Client: How does a small helical binder grip a surface that mixes greasy side chains with acidic ones, when burying a charge costs it its water? The target is SsgA, a sporulation and cell division protein from Nocardioidaceae.

The target sequence is: MARVVVDTAGWIRGETDAETVEVQMRYDPADPLAVTLAVRGPQGEDTWVFGRDLLADGLRSMVPVGEGAVQVQATSVLTEVSRADSSGAVTVLRLPWWNTREFIRLSQSEVPRGRELCDVDSWVTALTATQEP

The 64-residue starting binder is: MKEKIEALQKDILKNAKELKKDVKEFRQGKSVMPPDESLEEIRAMYATVKKGVAELKELIAKAQ

Structure prediction before any mutation:
Amino acid sequence: MARVVVDTAGWIRGETDAETVEVQMRYDPADPLAVTLAVRGPQGEDTWVFGRDLLADGLRSMVPVGEGAVQVQATSVLTEVSRADSSGAVTVLRLPWWNTREFIRLSQSEVPRGRELCDVDSWVTALTATQEP
Amino acid sequence: MKEKIEALQKDILKNAKELKKDVKEFRQGKSVMPPDESLEEIRAMYATVKKGVAELKELIAKAQ
Repeated sequence: MARVVVDTAGWIRGETDAETVEVQMRYDPADPLAVTLAVRGPQGEDTWVFGRDLLADGLRSMVPVGEGAVQVQATSVLTEVSRADSSGAVTVLRLPWWNTREFIRLSQSEVPRGRELCDVDSWVTALTATQEP
Repeated sequence: MKEKIEALQKDILKNAKELKKDVKEFRQGKSVMPPDESLEEIRAMYATVKKGVAELKELIAKAQ
């Protein structure tokens, strides 16, 4: 299984301004639930770590997906990832839709969705069968 | 020996259930903790479950 890396331009907007950033999308099969977006702008690098399923689901949704601090949604050409900090301030990262789709496709070819914890599922099934009444 | 095996099985199931709950919340973006801290806890809990399963296998082998 191989790590997946996709580099793309992106656009980030905080409360008062918008700026172009360089974004590296990373997926590591050793950490199969998460994706990392390394965001490099004029003011330095920031990393966004969140669930792969959230990104994949949001890629296919014109309404925000996510019930917490990170939400994802798509337009016809962009994927928007929003992140709220503890003060409630929201930063929006916009990514090209096609690059995000390709990143997800590659990551799911390495570790299919729903198979990230198949060893845990197997262990629970075996233990449940032996832990009878 | 049988009581030890059953106690360990219960602990593994409890920890695996908590792990799956935490994973579900992480996937949905529901955690109140920073995402990197949530991920670190998930990794630690996964390691705990894996270690417990290894210990159980060893204990069962000794009981033969």

Consultant: It has to balance packing with polar pairing. All structures and binding outcomes here are computational estimates, not measurements.

Client: The first step combines p.Pro35Leu and p.Tyr46Glu. Where does it land relative to the start?

Consultant: Below it in predicted binding, with no reliable pose. Binder Pro35 only grazes target Val49, while Tyr46 packs on target Leu117, Asp119 and Val120 and hydrogen-bonds to Asp119. Glutamate may repel that aspartate, but either replacement could be responsible.

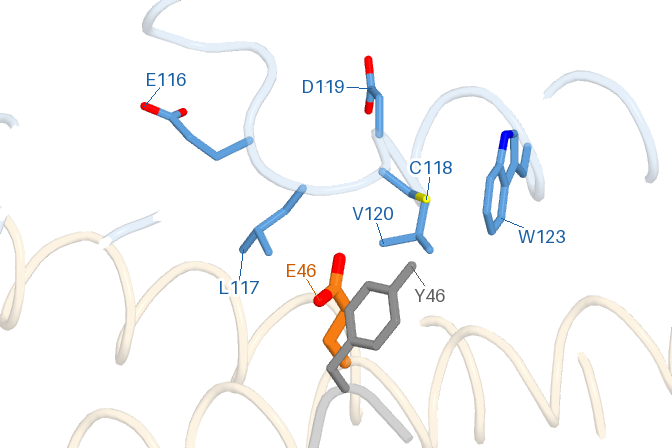
The p.Tyr46Glu site near target Leu117, Asp119 and Val120, with the old side chain gray, the new orange and target residues blue. The close-ups each come from a single predicted structure, whose polar contacts are dashed; the text goes by what most predictions agree on, which may be fewer bonds.

Client: Tell me what p.Val53Glu does to affinity.

Consultant: It lowers predicted affinity and leaves the pose uncertain. Binder Val53, in helix 2, rests on target Trp123, whose ring probably makes a poor neighbor for a carboxylate.

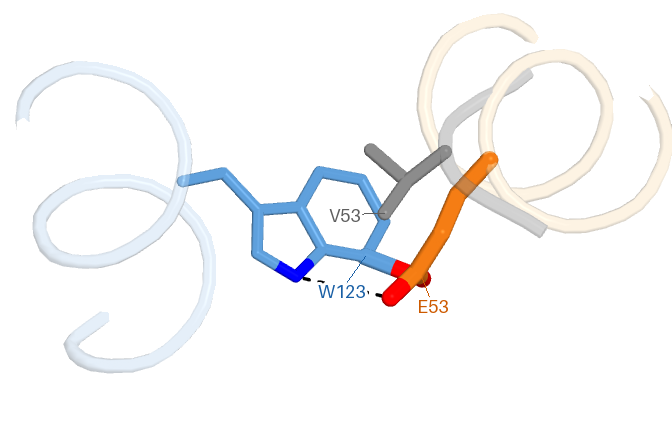
The p.Val53Glu site beside target Trp123.

Client: Following p.Leu19Asp, how does the binder compare?

Consultant: It is predicted to bind worse, without a dependable pose. In helix 1, binder Leu19 covers target Val120; aspartate presumably brings charge into a greasy contact.

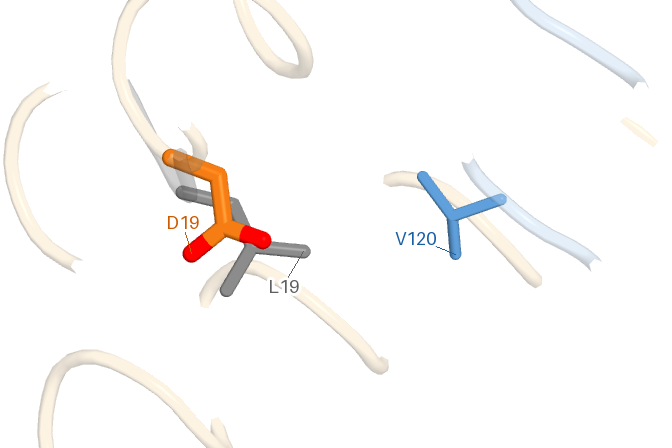
The p.Leu19Asp site beside target Val120.

Client: Would dropping p.Gln9Tyr with p.Pro35Val mean missing a better binder?

Consultant: No, predicted binding declines and no pose is convincing. Binder Gln9 packs on target Leu127 and hydrogen-bonds to Thr130. Tyrosine may fit badly there, or valine may disturb helix 2.

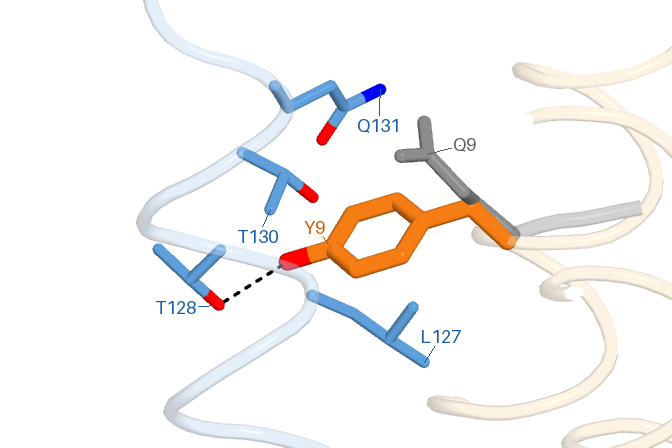
The p.Gln9Tyr site near target Leu127 and Thr130.

Client: Where does p.Leu39Ile with p.Val53Thr land?

Consultant: On par in predicted binding, so the start remains the current lead. Ile39 keeps leucine's contact with target Ala34, while Thr53 only brushes target Trp123. Together, these similarly sized replacements seem tolerated.

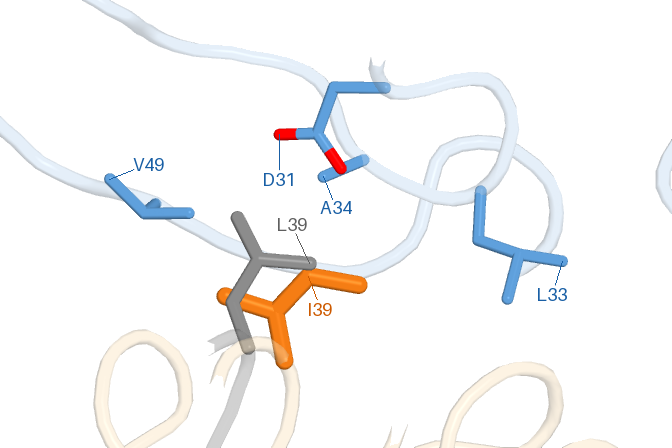
The p.Leu39Ile site near target Leu33 and Ala34.

Client: What does p.Lys20Tyr do to affinity?

Consultant: It raises predicted affinity greatly and becomes the current lead. Binder Lys20 forms a salt bridge with target Asp121. Tyrosine hydrogen-bonds to that residue's side chain and backbone, and packs on target Leu117, Val120 and Val124. A ring bearing a hydroxyl apparently satisfies both the greasy and the polar sides of this patch.

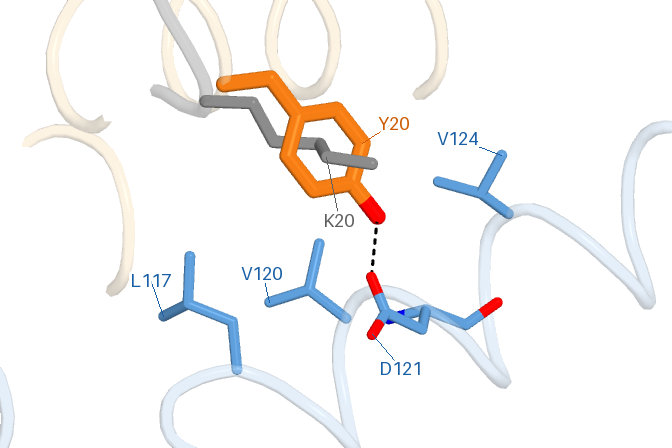
The p.Lys20Tyr site among target Leu117, Val120, Asp121 and Val124.

Client: Following p.Val23Ile and p.Phe26Asn, how does binding compare?

Consultant: It is predicted to be far worse, with no trustworthy pose. Binder Val23 touches target Leu33 and Leu117, and Phe26 covers target Leu33, Phe50 and Gly51. Losing the ring or crowding position 23 could explain it.

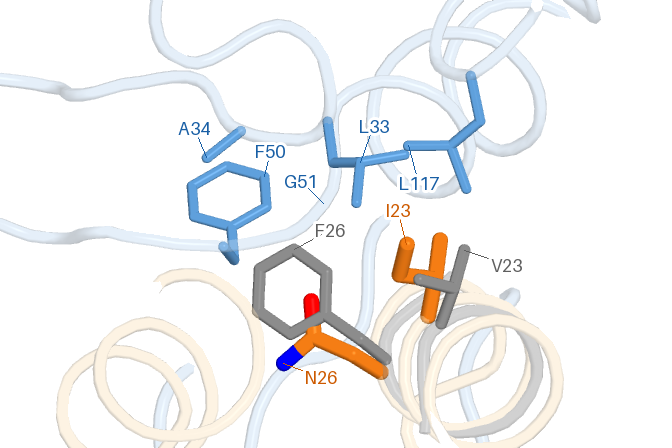
The p.Val23Ile and p.Phe26Asn variant laid onto the earlier pose, near target Leu33, Phe50 and Leu117.

Client: Would I miss a better binder by skipping p.Asp36Glu?

Consultant: Yes, it is predicted to bind better, and it joins the current lead. Binder Asp36 scarcely reaches target Val49, whereas glutamate packs against it. With the charge unchanged, the extra length probably helps, although Tyr20 loses target Val124.

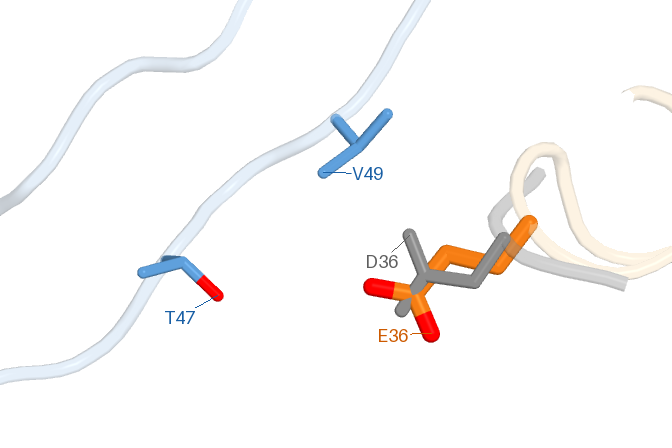
The p.Asp36Glu site near target Thr47 and Val49.

Client: Where does p.Val53Ile land relative to the current lead?

Consultant: Below it in predicted binding. Isoleucine still meets target Trp123, but contacts shuffle elsewhere: binder Leu19 and Tyr20 lose target Val120, while binder Val49 gains it. The added bulk may alter how the helices sit.

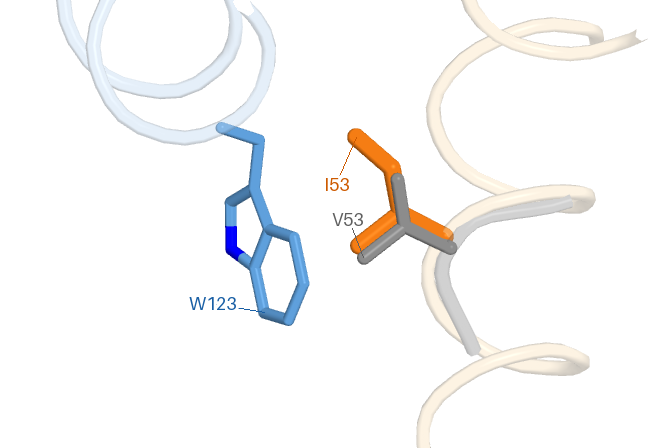
The p.Val53Ile site beside target Trp123.

Client: Tell me what p.Glu40Ala does to affinity.

Consultant: Predicted affinity is about unchanged, so it is not kept. Neither side chain at this helix 2 position steadily touches the target.

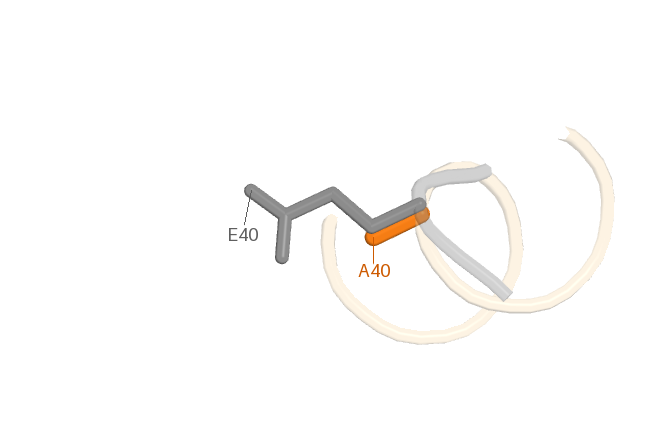
The p.Glu40Ala site, with no target residue close enough to draw.

Client: How does the binder compare following p.Pro35Met?

Consultant: It is predicted to bind worse. Binder Pro35 now packs on target Phe50, and methionine adds target Leu54. However, binder Phe26 loses target Leu33 and Gly51, and Arg27 stops packing on target Asp53. The new contact seems to come at its neighbors' expense.

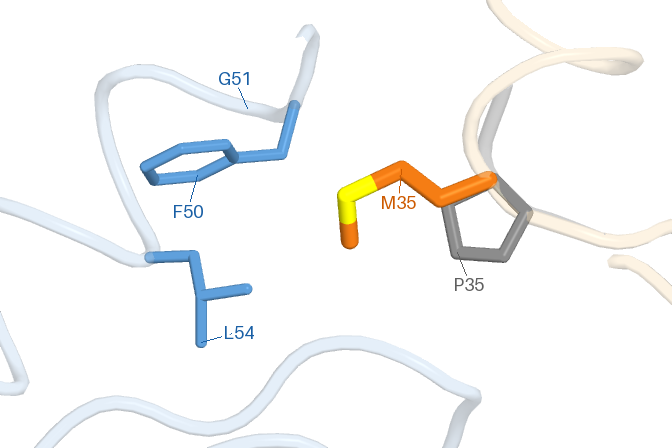
The p.Pro35Met site near target Phe50 and Leu54, with the old binder laid onto the new pose.

Client: I'm tempted to drop p.Phe26Gln with p.Glu36Asp. Would I miss anything?

Consultant: No, predicted binding falls sharply. The pose shifts, Gln26 holds none of the ring's contacts, and Asp36 trades packing on target Val49 for a hydrogen bond to target Ala69's backbone. Losing phenylalanine is a likely cause, but this step also undoes a favorable replacement.

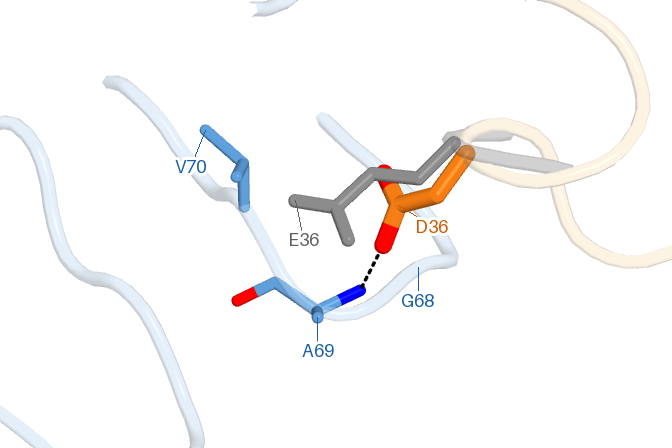
The p.Glu36Asp site near target Gly68, Ala69 and Val70, with the old binder laid onto the new pose.

Client: Where does p.Lys4Gln land?

Consultant: Level with the current lead in predicted binding, and it is set aside. Early in helix 1, neither residue makes lasting target contact.

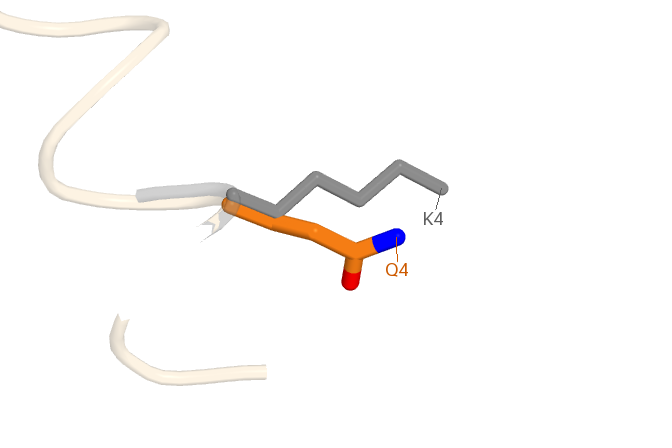
The p.Lys4Gln site, with no target residue within drawing range.

Client: And what does p.Tyr20Trp do to affinity?

Consultant: It lowers predicted affinity greatly. Tryptophan still packs on target Leu117 and Val120 and hydrogen-bonds to Asp121, but loses the bond to that residue's backbone. Tyrosine's shape and hydroxyl placement probably matter more than ring area.

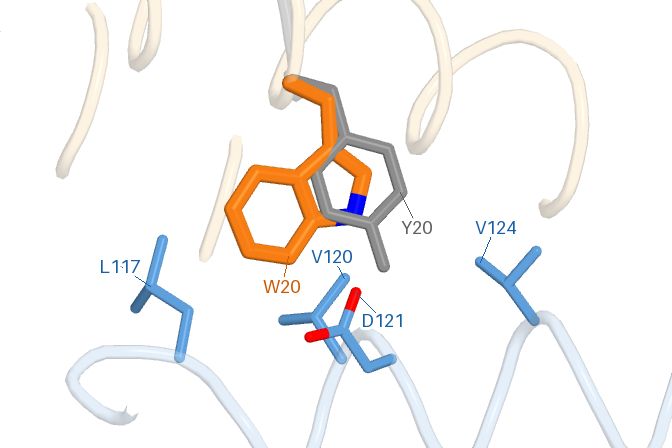
The p.Tyr20Trp site among target Leu117, Val120 and Asp121.

Client: Following p.Arg27Met and p.Arg43His, how does binding compare?

Consultant: It is predicted to be better, and both enter the current lead. Binder Arg27's salt bridges to target Asp53 and Glu116 disappear. Met27 packs on target Leu33, Gly51, Arg52 and Asp53, and its backbone hydrogen-bonds to that of target Leu54. His43 swaps a salt bridge with target Asp31 for a hydrogen bond. Close fit may outweigh charge pairing here, though neither replacement can be credited alone.

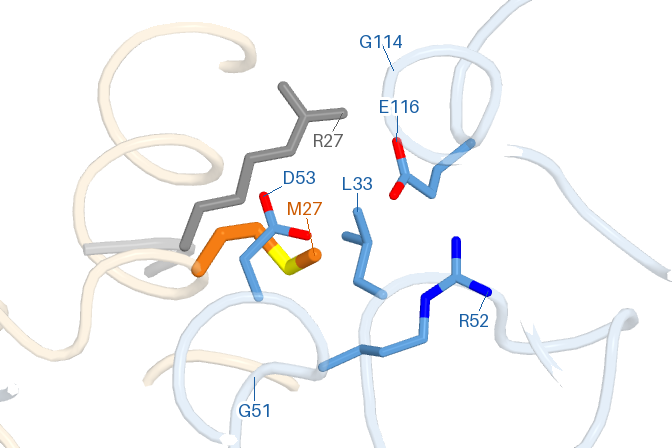
The p.Arg27Met site near target Leu33, Gly51, Arg52 and Asp53.

Client: Would leaving out p.Val23Leu cost me a better binder?

Consultant: No, predicted binding drops steeply. Leucine keeps valine's contacts with target Leu33 and Leu117, but binder Tyr20 loses Leu117, and Met27 loses target Gly51 and Arg52. The larger side chain probably pushes its neighbors away.

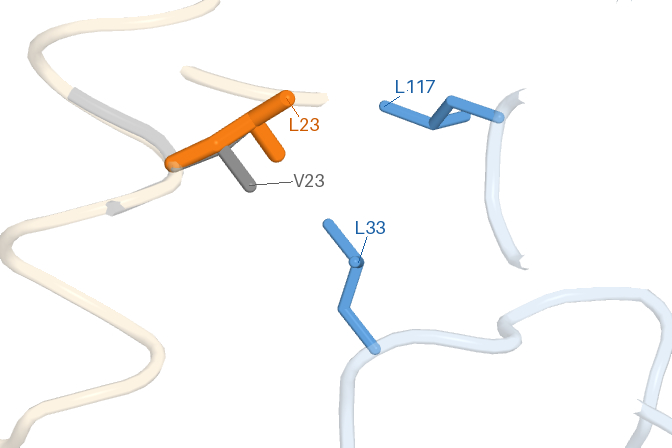
The p.Val23Leu site beside target Leu33 and Leu117.

Client: Where does p.Gln64His land?

Consultant: On par in predicted binding, so the current lead stands. Neither residue at the binder's tail engages the target consistently.

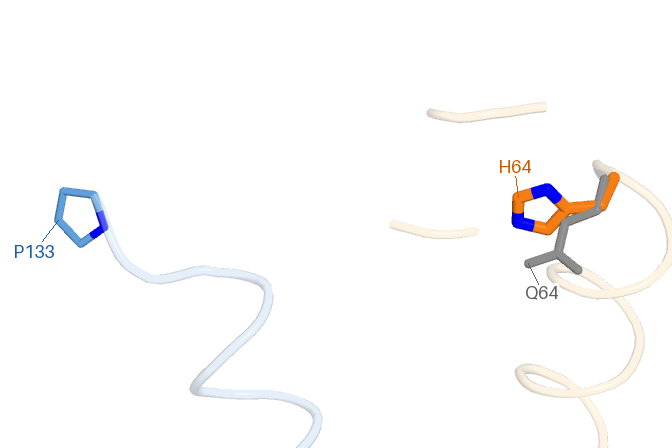
The p.Gln64His site near target Pro133.

Client: Tell me what p.Leu19Ile does to affinity.

Consultant: It lowers predicted affinity sharply, leaving no reliable pose. Binder Leu19 packs on target Val120, and isoleucine is similarly greasy but branches nearer the backbone. Since aspartate also fares poorly, this position seems to need leucine's shape as well as its hydrophobicity.

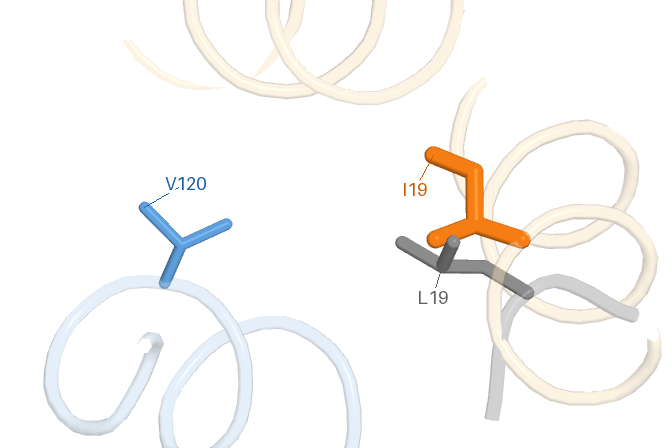
The p.Leu19Ile site beside target Val120.

Client: Which design is best overall?

Consultant: The one carrying p.Lys20Tyr, p.Arg27Met, p.Asp36Glu and p.Arg43His. It is predicted to bind far better than the start, with a confidently modelled interface.

Its sequence is: MKEKIEALQKDILKNAKELYKDVKEFMQGKSVMPPEESLEEIHAMYATVKKGVAELKELIAKAQ

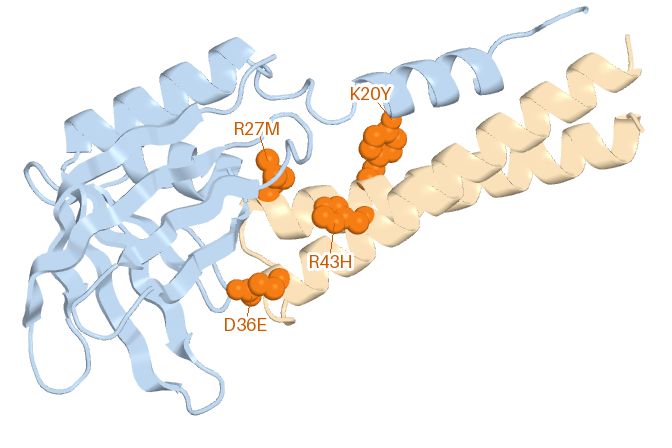
The final complex, with the target pale blue, the binder pale orange and side chains that differ from the start as orange spheres.

Client: So what does this target want from a binder?

Consultant: The predictions favor closely fitted packing with well-placed hydrogen bonds. On binder helix 1, that means Leu19 against target Val120, Tyr20 bonding to target Asp121, a compact Val23 against target Leu33 and Leu117, and probably an aromatic Phe26 over target Phe50. Binder Gln9, Ile12 and Leu13 cover target Leu127.

On helix 2, they favor keeping Pro35, Tyr46 by target Asp119, and a small, uncharged residue at 53 against target Trp123. Glutamate is preferred at 36, although its contact with target Val49 is not evident in the final model. Met27 and His43 are supported as a pair.

They disfavor acids at binder positions 19 and 53, isoleucine at 19, and extra bulk at 20, 23, 35 or 53, even when the new side chain keeps or adds contacts.